Student: The target is a putative lipoprotein from Croceibacter, with this sequence: MLRTYIKTILIVLGFGLSSCNSQTTEVITVVNEEEFNTLLANNSNAQLIDVRTVNEFNNGFINNAENIVYDINFKNKLEALDKTKPVMVYCKSGGRSAKASKILEAEGFKIVYDLDGGYDNYRKKAQ

The starting minibinder is: GFRELLEAFRYYAVDEDVVELLLDYLRMKARQAGGPLSDEEYERAAREWVRENYPLFEEWLRRQ

Tutor: Every structure and binding outcome here comes from computation, not experiment.

Student: The first step puts tyrosine in place of Trp49, in the binder's third helix, where it has no steady contact with the target. What happens?

Tutor: The mutation is predicted to impair binding, and no reliable pose emerges. Contacts don't explain this, though the larger ring may support the binder's own fold.

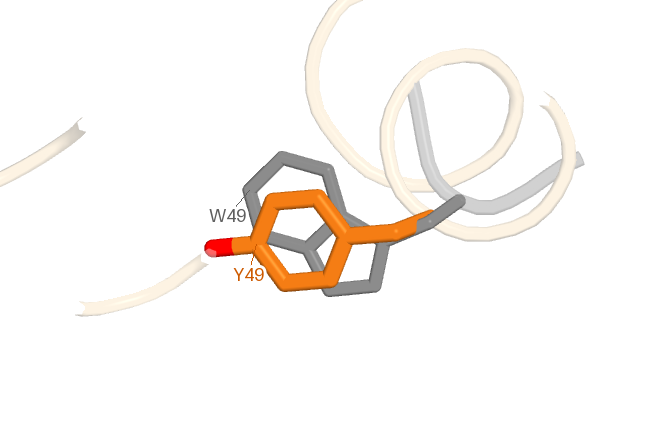
Tyrosine in place of Trp49, with the old side chain gray and the new one orange; target residues, blue in other close-ups, are too distant to draw. Here and below, any dashes link polar atoms that lie close in one sampled model; the discussion ignores those that don't recur across predictions.

Student: What about threonine in place of Asn53? That binder asparagine hydrogen-bonds to the target's Thr53 and Asn55 backbone, rests against both residues, and pairs backbones with the target's Val54.

Tutor: That is expected to hurt badly, leaving the binder's placement uncertain. Threonine is shorter and branched near the backbone, so it probably cannot reproduce the amide's hydrogen bonds.

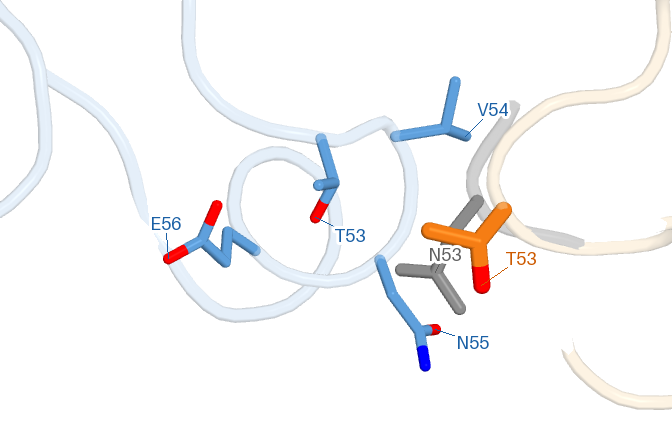
Threonine in place of Asn53, with the target's Thr53, Val54, Asn55 and Glu56.

Student: Val18, in the binder's second helix, leans on the target's Arg96. How does tyrosine in place of Val18 fare?

Tutor: It is predicted to impair binding severely. No convincing complex forms, perhaps because an aromatic ring overfills a space suited to valine.

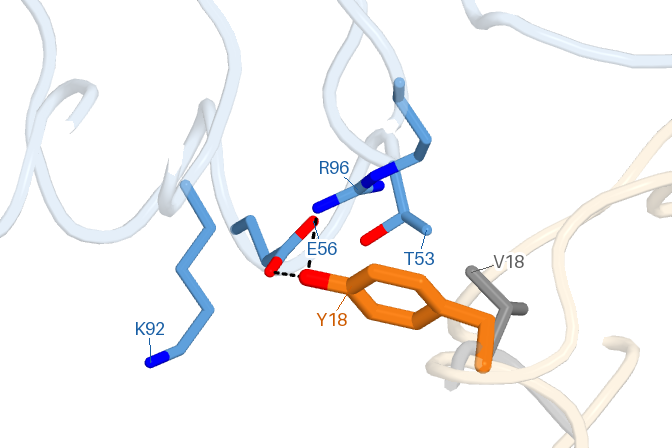
Tyrosine in place of Val18, near the target's Thr53, Glu56, Lys92 and Arg96.

Student: Next is methionine in place of Tyr12, in the binder's first helix. The tyrosine lies against the target's Asp71 and Ile72, hydrogen-bonding to the former and pairing backbones with the latter.

Tutor: This step is expected to hurt. Methionine keeps the packing and the backbone bond, and the binder's Val14 now reaches Asp71, but the hydrogen bond to Asp71 disappears. A flexible, nonpolar chain seems to do only part of tyrosine's job.

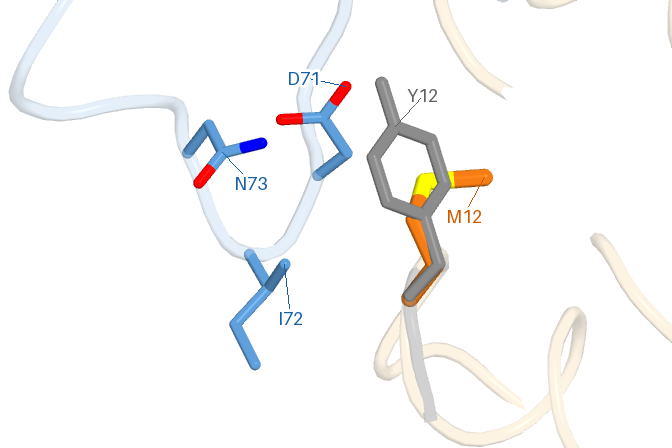
Methionine in place of Tyr12, beside the target's Asp71, Ile72 and Asn73.

Student: And arginine in place of Tyr54? This binder loop residue sits against the target's Thr53, Val69 and Asp71.

Tutor: Arginine is predicted to impair binding greatly, and the resulting pose can't be trusted. Although it could in principle pair with Asp71, it probably cannot replace the ring's fit against Thr53 and Val69.

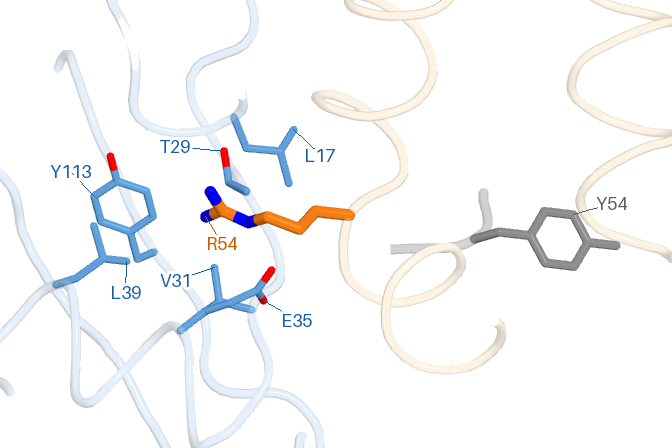
Arginine in place of Tyr54, with the old binder overlaid on the new pose and the target's Leu17, Thr29, Val31, Glu35, Leu39 and Tyr113 drawn.

Student: Back at the binder's contact with the target's Asp71 and Ile72, what does glutamate in place of Tyr12 do?

Tutor: It is expected to hurt a great deal, with no dependable pose. Losing the ring while bringing a negative charge near Asp71 is a likely cause.

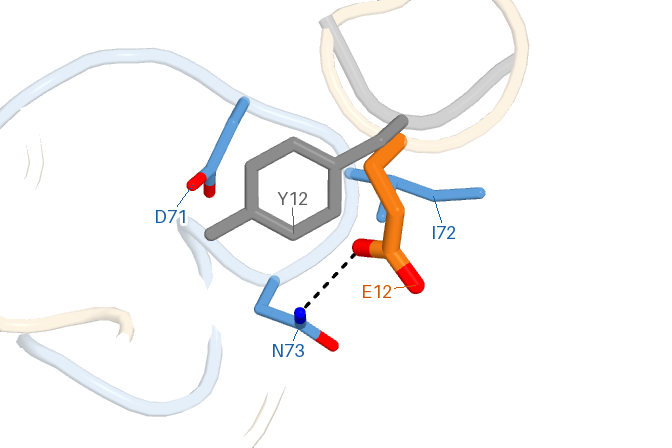
Glutamate in place of Tyr12, with the target's Asp71, Ile72 and Asn73.

Student: The binder's loop residue Asp15 touches the target's Arg96 and forms a salt bridge with its Lys99. What about leucine in place of Asp15?

Tutor: Leucine is predicted to impair binding. It contacts the target's Tyr70, Arg96 and Lys99, but the salt bridge goes, as does the backbone hydrogen bond from the binder's Val14 to Lys99. The target's Asn55 also trades its contacts with the binder's Asn53 for a backbone bond with the binder's Glu52. Added packing apparently doesn't repay the lost polar interactions.

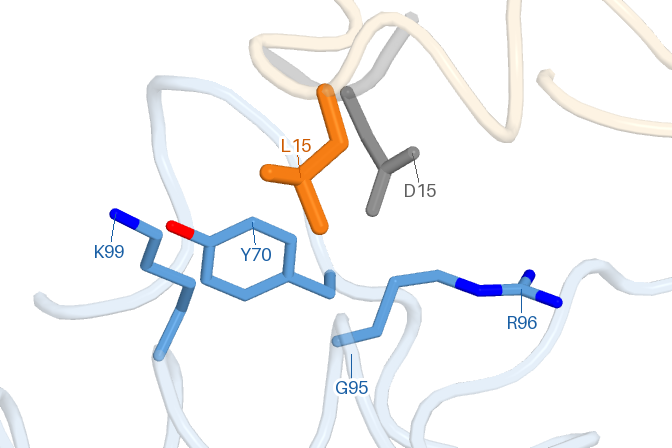
Leucine in place of Asp15, among the target's Tyr70, Gly95, Arg96 and Lys99.

Student: Suppose the binder has lysine in place of Tyr12, a positive charge where the ring meets the target's Asp71 and Ile72?

Tutor: That is expected to hurt severely, and the binder finds no clear placement. Opposite charge alone seems insufficient, perhaps because nonpolar Ile72 needs an uncharged partner.

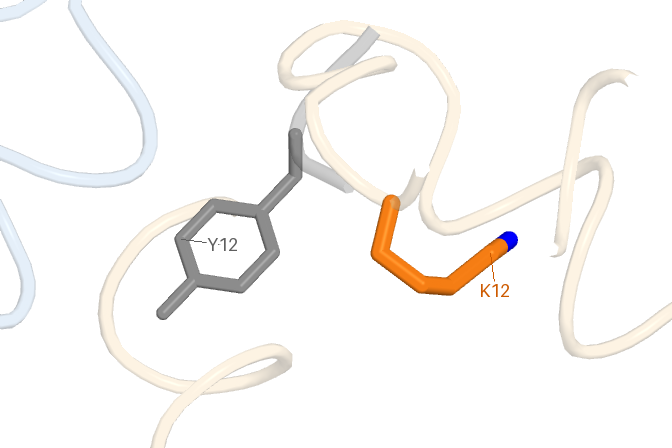
Lysine in place of Tyr12, with the old binder overlaid on the new pose and no target residue near enough to draw.

Student: Trp60, in the binder's fourth helix, only grazes the target's Ile72 and Asn73. What follows from valine in place of Trp60?

Tutor: The mutation is predicted to impair binding sharply, leaving no credible pose. Such light contact hardly explains it; the large ring may also brace the binder's helices.

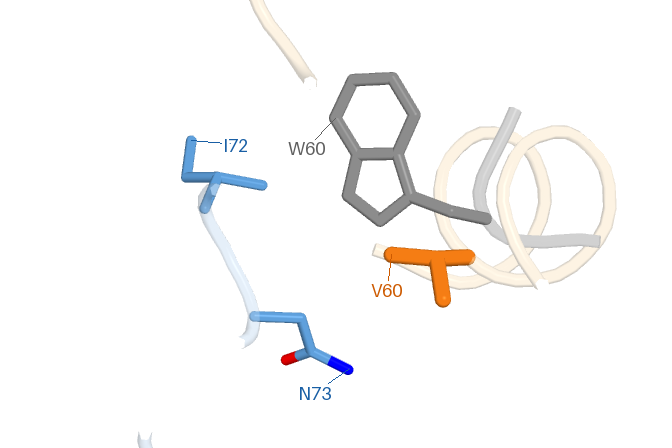
Valine in place of Trp60, near the target's Ile72 and Asn73.

Student: How about glutamate in place of Asp17, in the binder's second helix? The aspartate makes no lasting contact with the target.

Tutor: This is predicted to improve binding, and it becomes the baseline, replacing the starting design. Glu17 hydrogen-bonds to the target's Ser93, and the binder's Val18 gains contact with the target's Thr53. The extra methylene plausibly gives the same charge enough reach to meet the target.

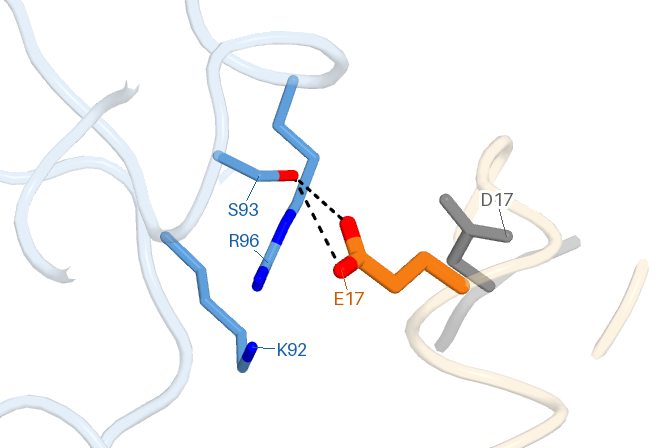
Glutamate in place of Asp17, with the target's Lys92, Ser93 and Arg96.

Student: On that baseline comes methionine in place of Leu56, a residue of the binder's fourth helix that just brushes the target's Lys77.

Tutor: It is expected to help, so the baseline now carries Glu17 and Met56. The contacts don't show why: methionine has no steady target partner, the binder's Val18 leaves the target's Thr53, and the binder's Asn53 loses its bond to the target's Asn55 backbone.

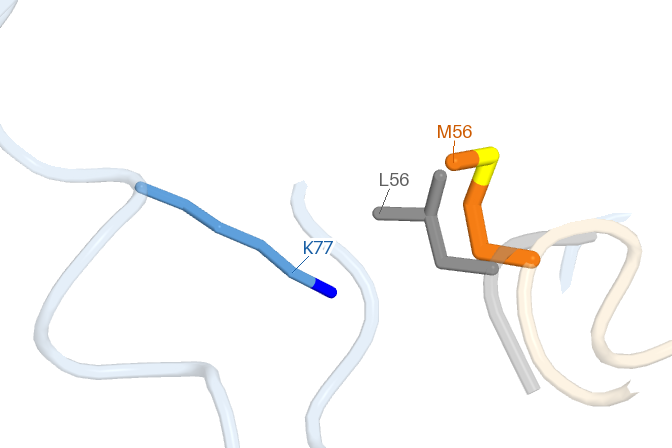
Methionine in place of Leu56, near the target's Lys77.

Student: With both mutations present, what does glutamate in place of Tyr12 do where the tyrosine meets the target's Asp71 and Ile72?

Tutor: Again it is predicted to impair binding heavily, with no reliable pose. The gains elsewhere apparently cannot offset a charged replacement here.

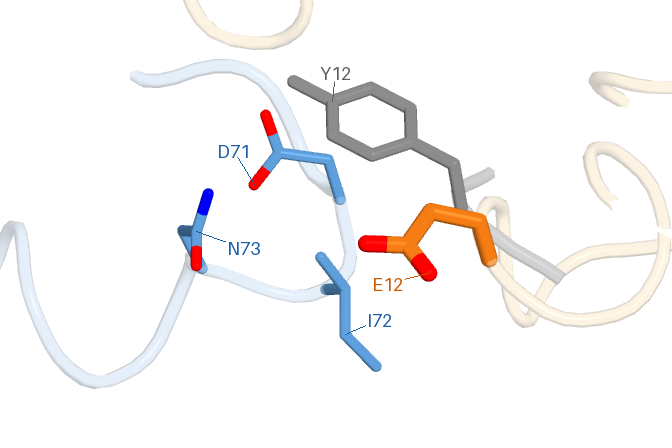
Glutamate in place of Tyr12, beside the target's Asp71, Ile72 and Asn73.

Student: In this baseline, the binder's Trp60 rests on the target's Ile72. What about lysine in place of Trp60?

Tutor: Lysine is expected to hurt greatly. It loses Ile72 and only skims the target's Asn73. Together with the valine result, this suggests a need for a broad, nonpolar side chain.

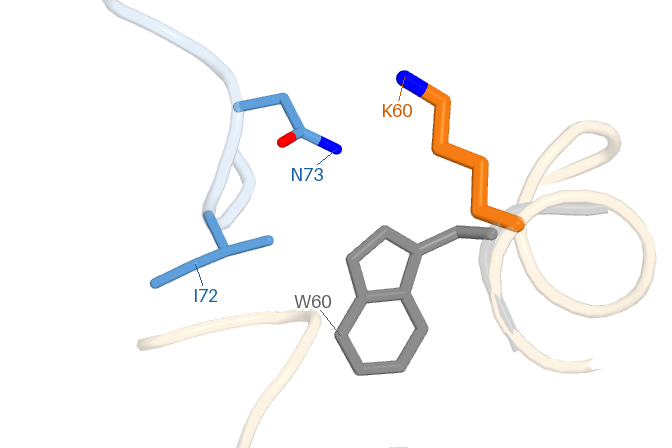
Lysine in place of Trp60, with the target's Ile72 and Asn73.

Student: And tyrosine in place of Asp15, the binder residue that touches the target's Arg96 and pairs with its Lys99?

Tutor: That is predicted to impair binding. The ring spreads over the target's Tyr70, Gly95, Arg96 and Lys99, but offers no salt bridge. The binder's Val14 gains contact with the target's Asp71 while losing its backbone bond to Lys99. As with leucine, charge seems to matter more than coverage.

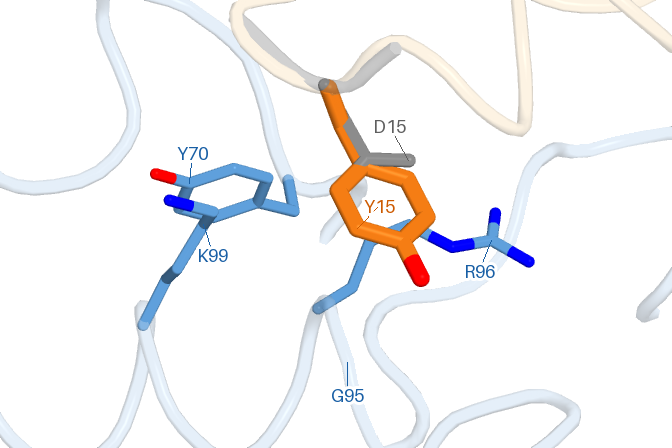
Tyrosine in place of Asp15, among the target's Tyr70, Gly95, Arg96 and Lys99.

Student: What happens with arginine in place of Tyr12, whose ring covers the target's Asp71 and Ile72?

Tutor: It is expected to hurt badly, and the complex is left uncertain. Every charged replacement tried here costs much more than methionine does, which points to uncharged packing as the main requirement.

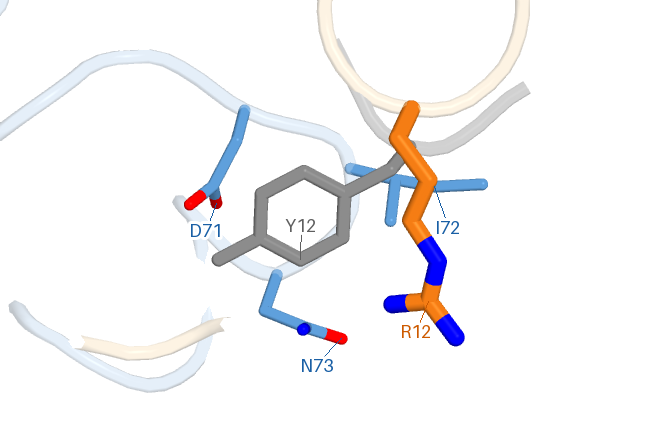
Arginine in place of Tyr12, with the target's Asp71, Ile72 and Asn73.

Student: The binder's Tyr54 now lies against the target's Thr53 and Val69. How does tryptophan in place of Tyr54 do?

Tutor: This mutation is predicted to impair binding severely, with no trustworthy placement. Being aromatic is evidently not enough. Since arginine also fares poorly, the site may depend on tyrosine's particular size and shape.

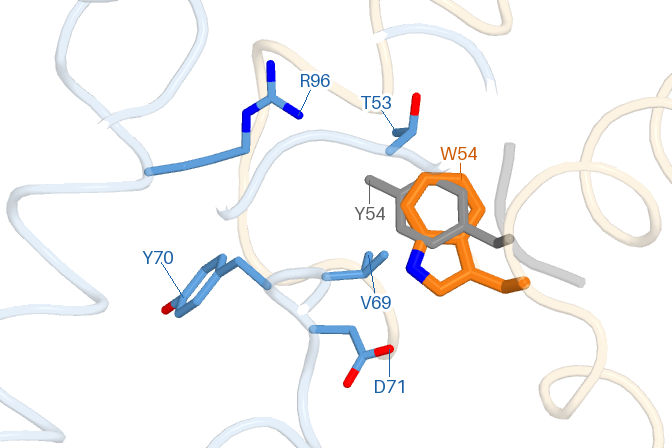
Tryptophan in place of Tyr54, near the target's Thr53, Val69, Tyr70, Asp71 and Arg96.

Student: Consider glycine in place of Val14. This binder loop residue touches the target's Ile72, and its backbone hydrogen-bonds to the target's Lys99.

Tutor: Predicted binding is about the same, so the baseline keeps valine. Glycine retains the backbone bond but loses Ile72, and the binder's Pro55 leaves the target's Val54. Meanwhile, the binder's Glu17 forms a salt bridge with the target's Arg96, and its Val18 and Asn53 regain the target's Thr53 and Asn55, respectively. These changes may cancel out.

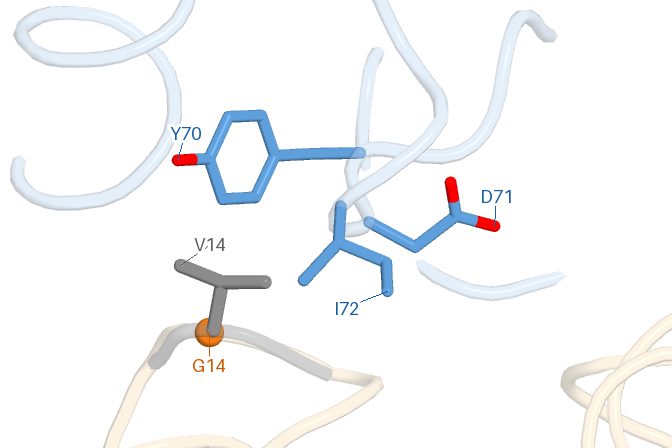
Glycine in place of Val14, with the target's Tyr70, Asp71 and Ile72.

Student: What about aspartate in place of Asn53? The binder's asparagine still touches and hydrogen-bonds to the target's Thr53, and pairs backbones with the target's Val54.

Tutor: Aspartate is expected to hurt a great deal, and no clear pose remains. Its shape is nearly the same, so the likely problem is exchanging a hydrogen-bond donor for a negative charge.

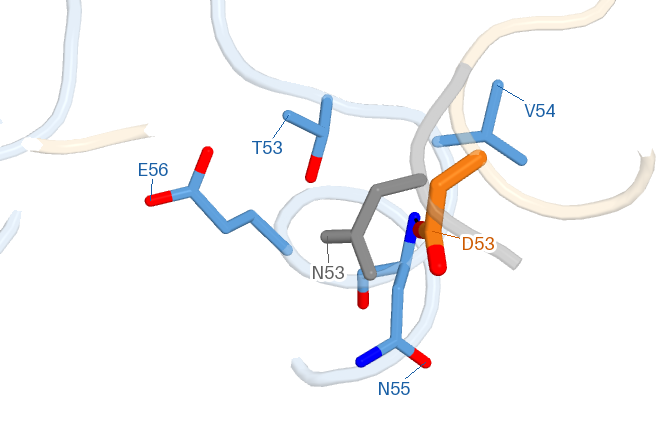
Aspartate in place of Asn53, beside the target's Thr53, Val54, Asn55 and Glu56.

Student: Which design ranks highest overall?

Tutor: The one with glutamate in place of Asp17 and methionine in place of Leu56. Its interface is modelled with confidence, and the pair is predicted to improve binding greatly over the start: GFRELLEAFRYYAVDEEVVELLLDYLRMKARQAGGPLSDEEYERAAREWVRENYPMFEEWLRRQ

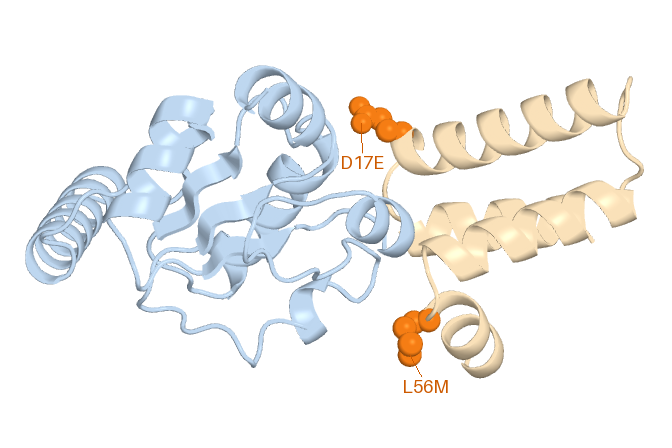
The whole final complex, with the target pale blue, the binder pale orange and the side chains that differ from the start as orange spheres.

Student: So what does this target want from a binder?

Tutor: The predictions favor uncharged, preferably aromatic packing around the target's Ile72, supplied by the binder's Tyr12 and Trp60, with Tyr12 also hydrogen-bonding to the target's Asp71. The binder's Tyr11 joins them but is untested, while its Val14 side chain looks dispensable. Against the target's Thr53, Val54 and Val69, they favor the binder's Asn53 and Tyr54, a neutral amide and a closely fitting ring.

Near the target's Arg96 and Lys99, they favor acidic Asp15 and Glu17 on the binder, alongside compact Val18. Away from steady contact, the binder's Trp49 and Met56 are preferred, for unclear reasons. They argue against charge at binder positions 12, 53, 54 and 60, extra bulk at 18 and 54, a small side chain at 60, and trading the salt bridge at 15 for more packing.